# Side-chain replacements in a minibinder against coat protein F

The target was coat protein F from Bacillaceae.

Target sequence: MPAENPQNVMLQPPEMISGKDLLYLSDMLNWNLNAAKKAQHAAGEVQLTDAQEALHTIGQMHQRHYDMLLEHLQTKPLN

Starting binder sequence: SKELRKLLKLMSKFIRAKKKVKKEIEELYKAYKNNNKEIKFVLDLVEDELETLEKKYKKYKKVLKEIEEEEEEEN

In silico complex, binder last:
Amino acid sequence: MPAENPQNVMLQPPEMISGKDLLYLSDMLNWNLNAAKKAQHAAGEVQLTDAQEALHTIGQMHQRHYDMLLEHLQTKPLN
Amino acid sequence: SKELRKLLKLMSKFIRAKKKVKKEIEELYKAYKNNNKEIKFVLDLVEDELETLEKKYKKYKKVLKEIEEEEEEEN
Repeated sequence: MPAENPQNVMLQPPEMISGKDLLYLSDMLNWNLNAAKKAQHAAGEVQLTDAQEALHTIGQMHQRHYDMLLEHLQTKPLN
Repeated sequence: SKELRKLLKLMSKFIRAKKKVKKEIEELYKAYKNNNKEIKFVLDLVEDELETLEKKYKKYKKVLKEIEEEEEEEN
């Protein structure tokens, strides 16, 4: 019964994406999260207010991209 | 092909946004006289992301085109 396999339900990519492409999508999630963390760290290390704001905005964008991609990957028809 | 089309639209949004941000980071790095390690590290991360995103976007767009052509032939 395929519906009883939670791993297939939770992270089922589009039908034409292989197992290697699933690893890339996981890497893309990690890239966005890492970039968000690094930008926020850099914002704490710079002194100019405009630089702090820009780096914070960059971090927030990457967090948002992480959330959007994760939501997309978790959407799957049951069955 | 519907899910792949949605992924491609999402990736296109990411590419456009990250390109804009890359220009902003480049200006920020220049404002620090190209001499700030933390800003440089973020710039390098975004550049690496963009390179890979654009490469995969082209790959998946080609795959979508092949799927849509095959669907048309079945009609």

All structures and binding effects described here were computed; none were measured.

## The ends of the binder helices

The first round introduced E3R+V46P. Binder E3, in helix 1, had rested against target P14, while binder V46, in helix 2, had only grazed target H62. The predicted effect on affinity was strongly detrimental, and the starting design remained the parent sequence. The variant could not be placed reliably on the target, plausibly because proline, which lacks a backbone amide hydrogen, disrupted helix 2.

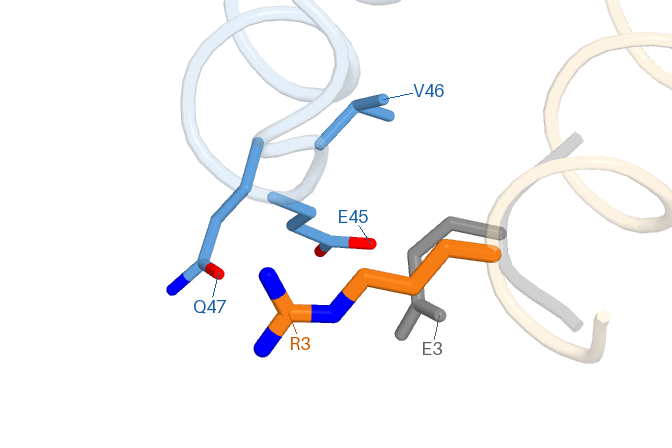
E3R (old side chain gray, new orange) with target E45, V46 and Q47 (blue), the old binder overlaid on the new pose. The close-ups each come from a single predicted structure, whose polar contacts are dashed; the text counts only contacts that most of the models share.

In L7Y+Y32E+E38R, binder L7 had contacted target L25 and H72, and binder E38 had lain against target A42 and the like-charged E45. Binder Y32 had covered target L48 and A51, hydrogen bonding to the L48 backbone. Per the model, these replacements probably lowered affinity greatly, and they were dropped. No dependable binding mode emerged, so any relief of charge repulsion by arginine was apparently outweighed.

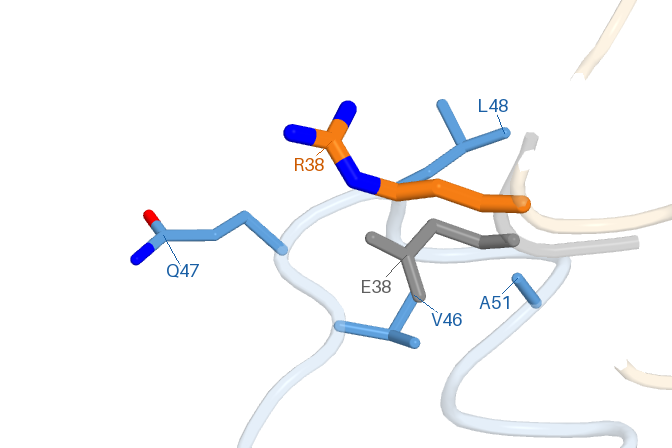
E38R with target V46, Q47, L48 and A51, the old binder overlaid on the new pose.

L4K+I39N altered binder L4, which had brushed target P14 and I17, and binder I39, which had leaned on target V46. The pair was predicted to compromise affinity severely and was discarded. The complex was too uncertain to interpret, although both replacements put polar groups where hydrocarbon had faced nonpolar target residues.

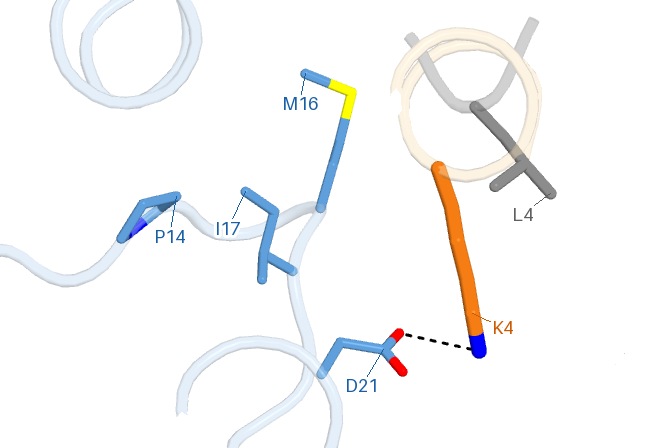
L4K with target P14, M16, I17 and D21.

## The aromatic contacts of helix 1

F14Q+E38I replaced binder F14, which had nestled among target M28, H65, M68 and L69, along with the binder glutamate beside target A42 and E45. The variant's modelled grip loosened sharply, and the parent sequence was kept. No trustworthy pose was found. Losing the ring from a largely nonpolar patch may have contributed, but its effect was inseparable from that of E38I.

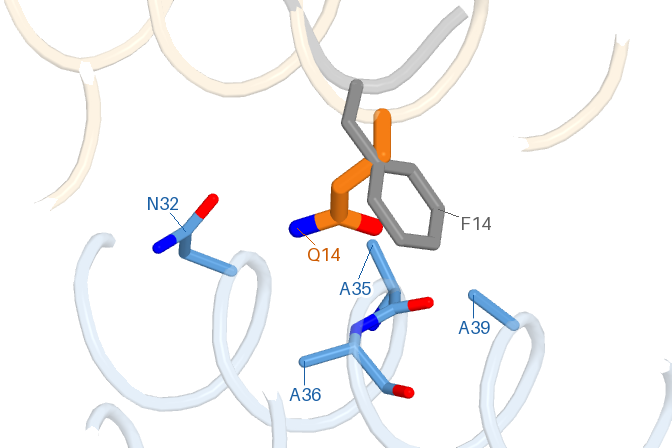
F14Q with target N32, A35, A36 and A39, the old binder overlaid on the new pose.

F14L+Y32W changed the same phenylalanine and the binder tyrosine that had bonded to the backbone of target L48. The expected effect on affinity was detrimental, and neither replacement was retained. Leucine reached target H65 and L69 but not M28 or M68. Tryptophan kept only the packing against target L48, and binder L28 also lost target A51. Thinner contact at both sites probably accounted for the decline.

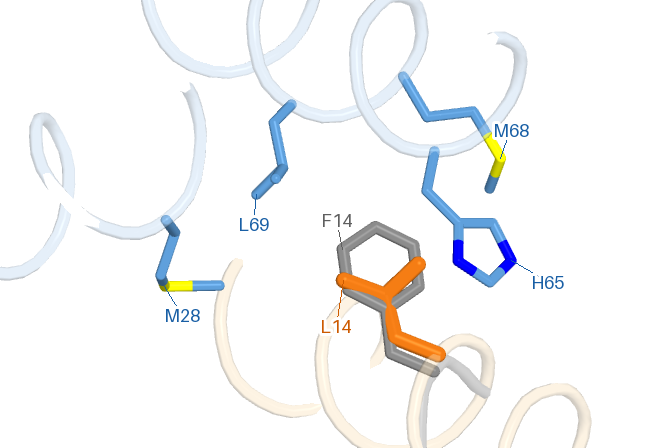
F14L with target M28, H65, M68 and L69.

Y32V+K56F paired another replacement of that tyrosine with one of binder K56, which had lain against target Y24. According to the model, it probably lowered affinity, so the parent sequence stood. Valine touched target L48 without the hydrogen bond or the A51 contact. Phenylalanine kept target Y24 and reached W31, but binder E49 lost its own contact with that tryptophan, suggesting little net gain to offset the missing tyrosine.

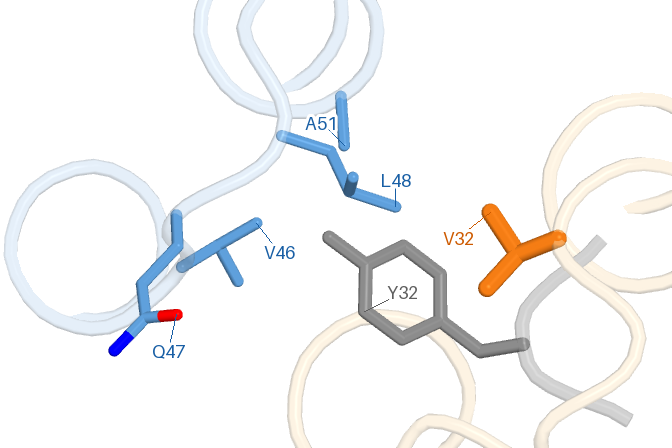
Y32V with target V46, Q47, L48 and A51.

## Helix 2 against target Y24, W31 and H62

E49I+Y60L removed hydrogen-bonding groups from helix 2. Binder E49 had packed against target W31 and bonded to H62, while binder Y60 had contacted target D21 and Y24, bonding to D21. The pair was predicted to boost affinity greatly and became the parent sequence.

In the shifted pose, isoleucine lay against target W31 and H62, and leucine against Y24. Binder E3 gained target D21 and a salt bridge to K76, whereas binder K18 lost its bonds to target N32 and H62. Removing a partly buried charge beside the tryptophan may have helped, although neither replacement was tested alone.

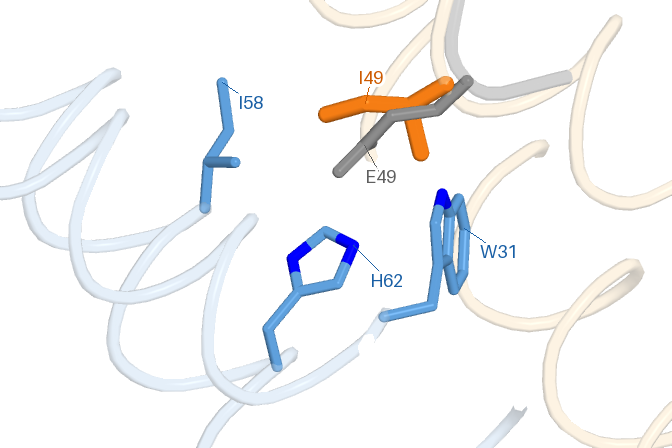
E49I with target W31, I58 and H62, the old binder overlaid on the new pose.

I49Q+L60Y+E69K revisited both of those newly packed side chains and changed binder E69, which had no stable target contact. The computed grip tightened, and this variant became the parent sequence. Glutamine preserved the packing against target W31 and H62 and hydrogen bonded to H62, as binder K18 now did again. The restored tyrosine contacted target Y24 and M28 and bonded to D27, while binder K69 found no lasting partner. A neutral amide plausibly offered glutamate's hydrogen bonding without the cost of burying a charge, though the tyrosine could equally have supplied the gain.

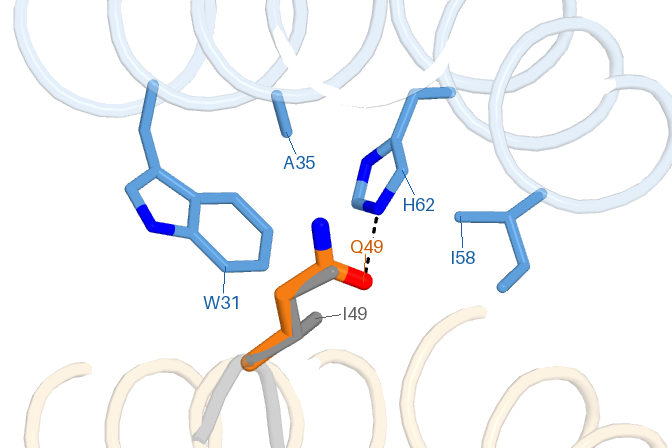
I49Q with target W31, A35, I58 and H62.

## The target's V46–L48 loop and neighbouring helices

In L7Y+N36D+E38I, binder L7 had contacted target Y24 and M28, and binder N36, in the connecting loop, had skimmed target L48. Binder E38 by then lay against target V46 and Q47, bonding to the backbone of Q47 and L48. The predicted effect on affinity was highly detrimental, and the set was rejected. No reliable arrangement was obtained. Isoleucine's side chain could not have made those bonds, and tyrosine may have been too bulky for the leucine site.

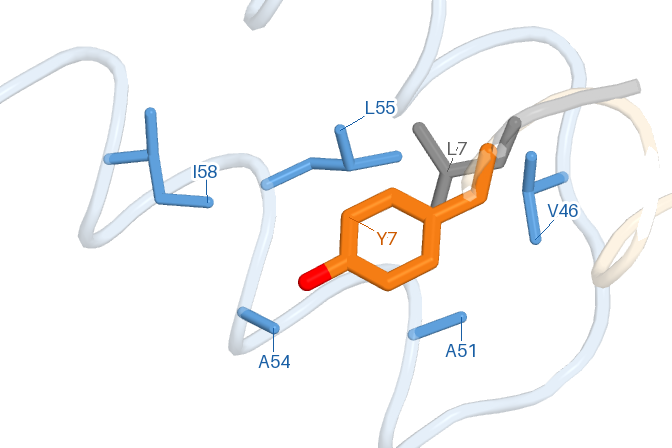
L7Y with target V46, A51, A54, L55 and I58, the old binder overlaid on the new pose.

E3R+I25V+K56M changed binder E3, next to target D21, and binder I25, against target I58, along with binder K56, which had formed a salt bridge with target D27 and rested on W31. Per the model, affinity was probably little altered, and the parent sequence was retained. Arginine contacted target D21 and L22, and methionine spread over D27, M28 and W31. Valine fell short of target I58, but binder V21 and V46 took up that contact, so redistributed packing may have balanced the losses.

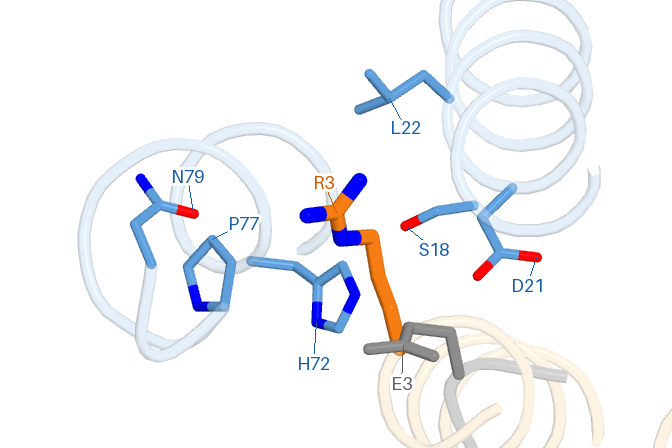
E3R with target S18, D21, L22 and H72.

F14E+K18T removed the binder ring from target M28, H65, M68 and L69 and shortened binder K18, which had touched target M61 and bonded to H62. The pair was predicted to spare affinity but was not adopted. Glutamate stayed against target H65 and hydrogen bonded to N32 and H62, while threonine kept M61. The ring thus appeared dispensable in this combination, perhaps because new bonds at the polar edge of its site compensated.

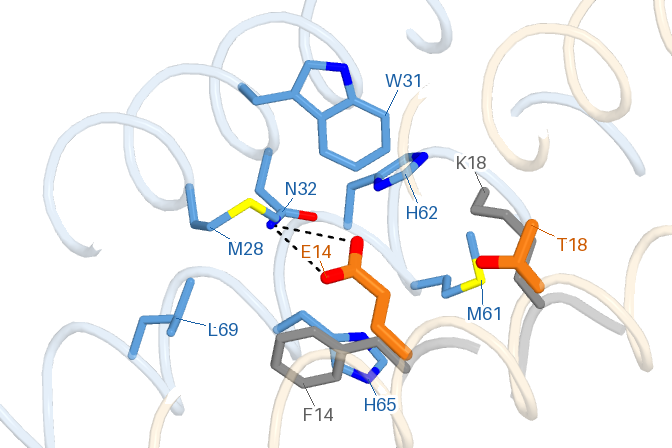
F14E+K18T with target M28, N32, M61, H62, H65 and L69.

F14K+E38Q+Q49R altered the same ring, the binder glutamate at the target loop, and the binder glutamine against target W31 and H62. The modelled grip loosened drastically, and the variant was set aside. Its position on the target was unresolved. All three replacements made a lysine-rich binder more positive, and charges at positions 14 and 49 may have lacked suitable partners.

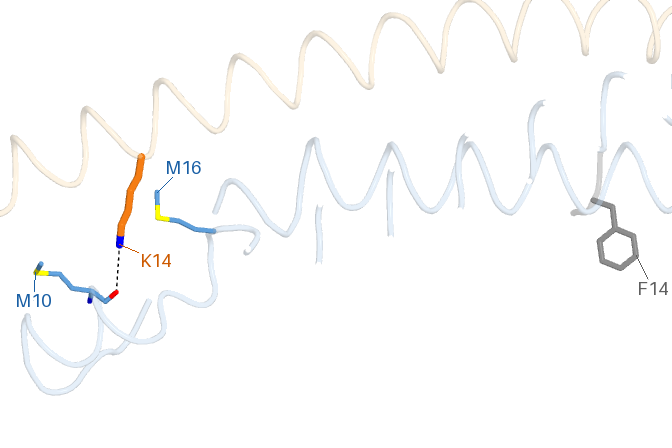
F14K with target M10 and M16, the old binder overlaid on the new pose.

L28H+E38G+I39M clustered around the binder's turn. Binder L28 had contacted target D50, binder E38 had held the target loop backbone, and binder I39 had met target L48. The expected effect on affinity was severely detrimental, leaving the parent sequence unchanged. No credible complex was available to explain this, but glycine would have removed the side-chain bonds to the loop and might have frayed helix 2.

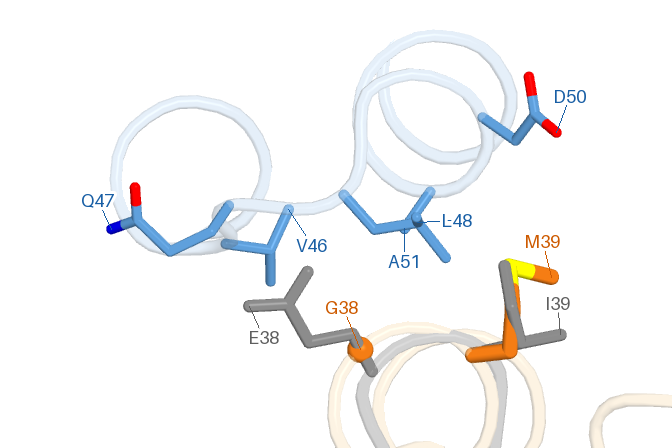
E38G+I39M with target V46, Q47, L48, D50 and A51.

## The binder's amino terminus and helix 1

E3A+L4Q replaced binder residues that had rested on target D21 and Y24, respectively. By the model's estimate, affinity probably stayed about the same, and neither replacement was carried forward. Alanine only grazed target D21 and H72, while glutamine hydrogen bonded to D21. This end of the helix seemed able to trade modest packing for a polar contact.

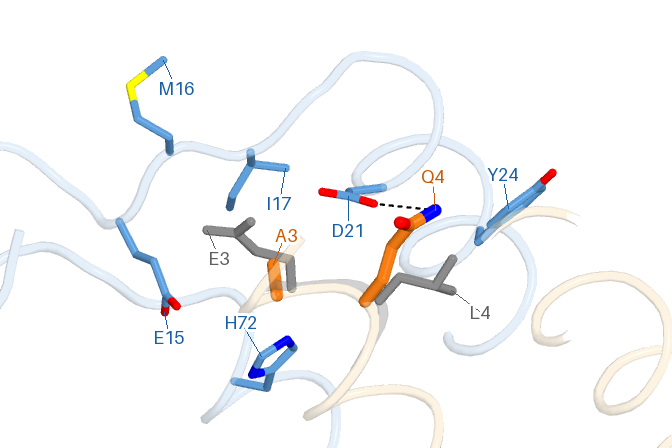
E3A+L4Q with target I17, D21, Y24 and H72.

In E3H+V21W+L28H, the original binder residues had touched target D21, M61 and D50, in that order. The combination was predicted to compromise affinity heavily and was discarded. Binder H3 bonded to the backbone of target E15 and M16, and the tryptophan covered target A54, T57, I58 and M61. However, binder H28 had no steady partner, binder I25 and Y32 lost target I58 and L48, respectively, and binder Q49 lost its bond to target H62. The new contacts apparently displaced more valuable ones.

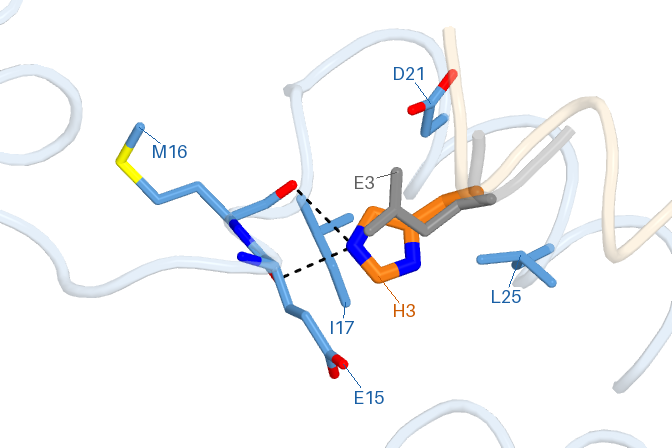
E3H with target E15, M16, I17, D21 and L25.

## The target's helical face and its margins

L10M+K56H changed binder L10, which had lain against target L69 and H72, and the binder lysine at target D27 and W31. The predicted grip loosened greatly, so the parent sequence was kept. No well-defined pose showed why. Loss of the salt bridge alone seemed insufficient, since the round containing K56M had been neutral; histidine's shape or methionine's flexibility at position 10 may have mattered.

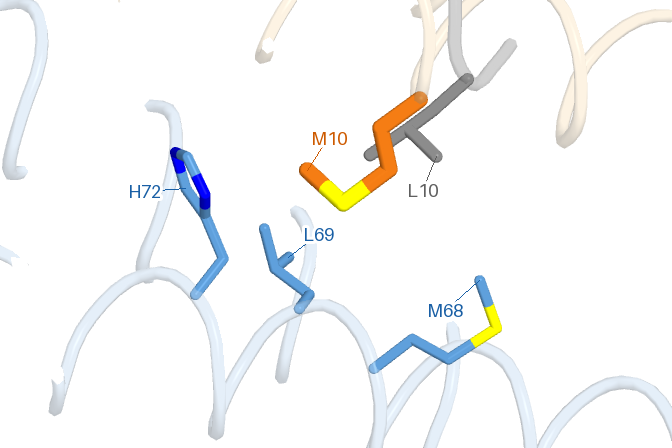
L10M with target M68, L69 and H72.

F14L+Y60F replaced the binder ring among target M28, H65, M68 and L69, and removed the hydroxyl through which binder Y60, seated on target Y24 and M28, had bonded to D27. The computed effect on affinity was strongly detrimental, and the pair was dropped. Leucine again reached only target H65 and L69, while phenylalanine moved to D21. Both positions had lost target M28 without gaining a hydrogen bond, a likely source of the penalty.

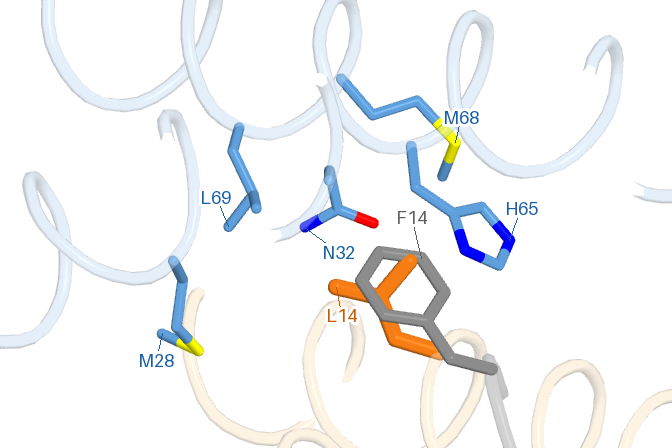
F14L with target M28, N32, H65, M68 and L69.

E38W+Q49V exchanged the binder side chains that had bonded to the target's Q47–L48 backbone and to H62, respectively. Per the model, it probably lowered affinity steeply, and it was not retained. The variant had no convincing placement. Tryptophan could not accept the backbone hydrogen bonds as glutamate presumably had, and valine may have been too short for a site that had accommodated isoleucine.

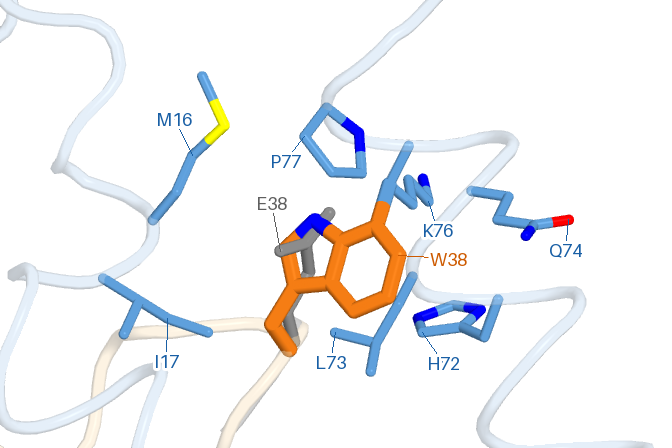
E38W with target M16, I17, H72, L73 and K76, the old binder overlaid on the new pose.

## The interface as a whole

The best design came from the eighth round and differed from the start by E49Q+E69K, Y60 having been restored. Its interface was modelled with confidence, and its predicted binding was far better than that of the starting design.

Final binder sequence: SKELRKLLKLMSKFIRAKKKVKKEIEELYKAYKNNNKEIKFVLDLVEDQLETLEKKYKKYKKVLKEIEKEEEEEN

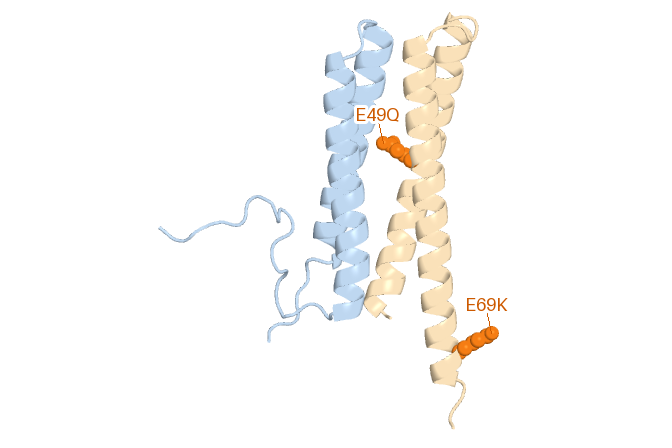
The whole final complex, with the target pale blue, the binder pale orange and the side chains of E49Q+E69K as orange spheres.

The predictions favored an uncharged side chain of adequate length at binder position 49, against target W31 and H62. Glutamine there, together with a tyrosine at 60 that bonded to target D27, did best. At the target loop they favored binder E38, supported by I39 and Y32. Every variant lacking that glutamate fared far worse, although each carried other replacements.

Along the target helices, the predictions favored nonpolar packing from binder L7, L10 and F14, with leucine kept at 28. The only tolerated departure from F14 was a hydrogen-bonding glutamate accompanied by K18T. Binder positions 3, 4, 25 and 56 accepted certain replacements without predicted benefit. The changes to avoid, as far as combined replacements could show, were proline or glycine in helix 2, larger aromatics at 7 or 21, arginine or valine at 49, and the loss of hydrogen bonds to the target loop.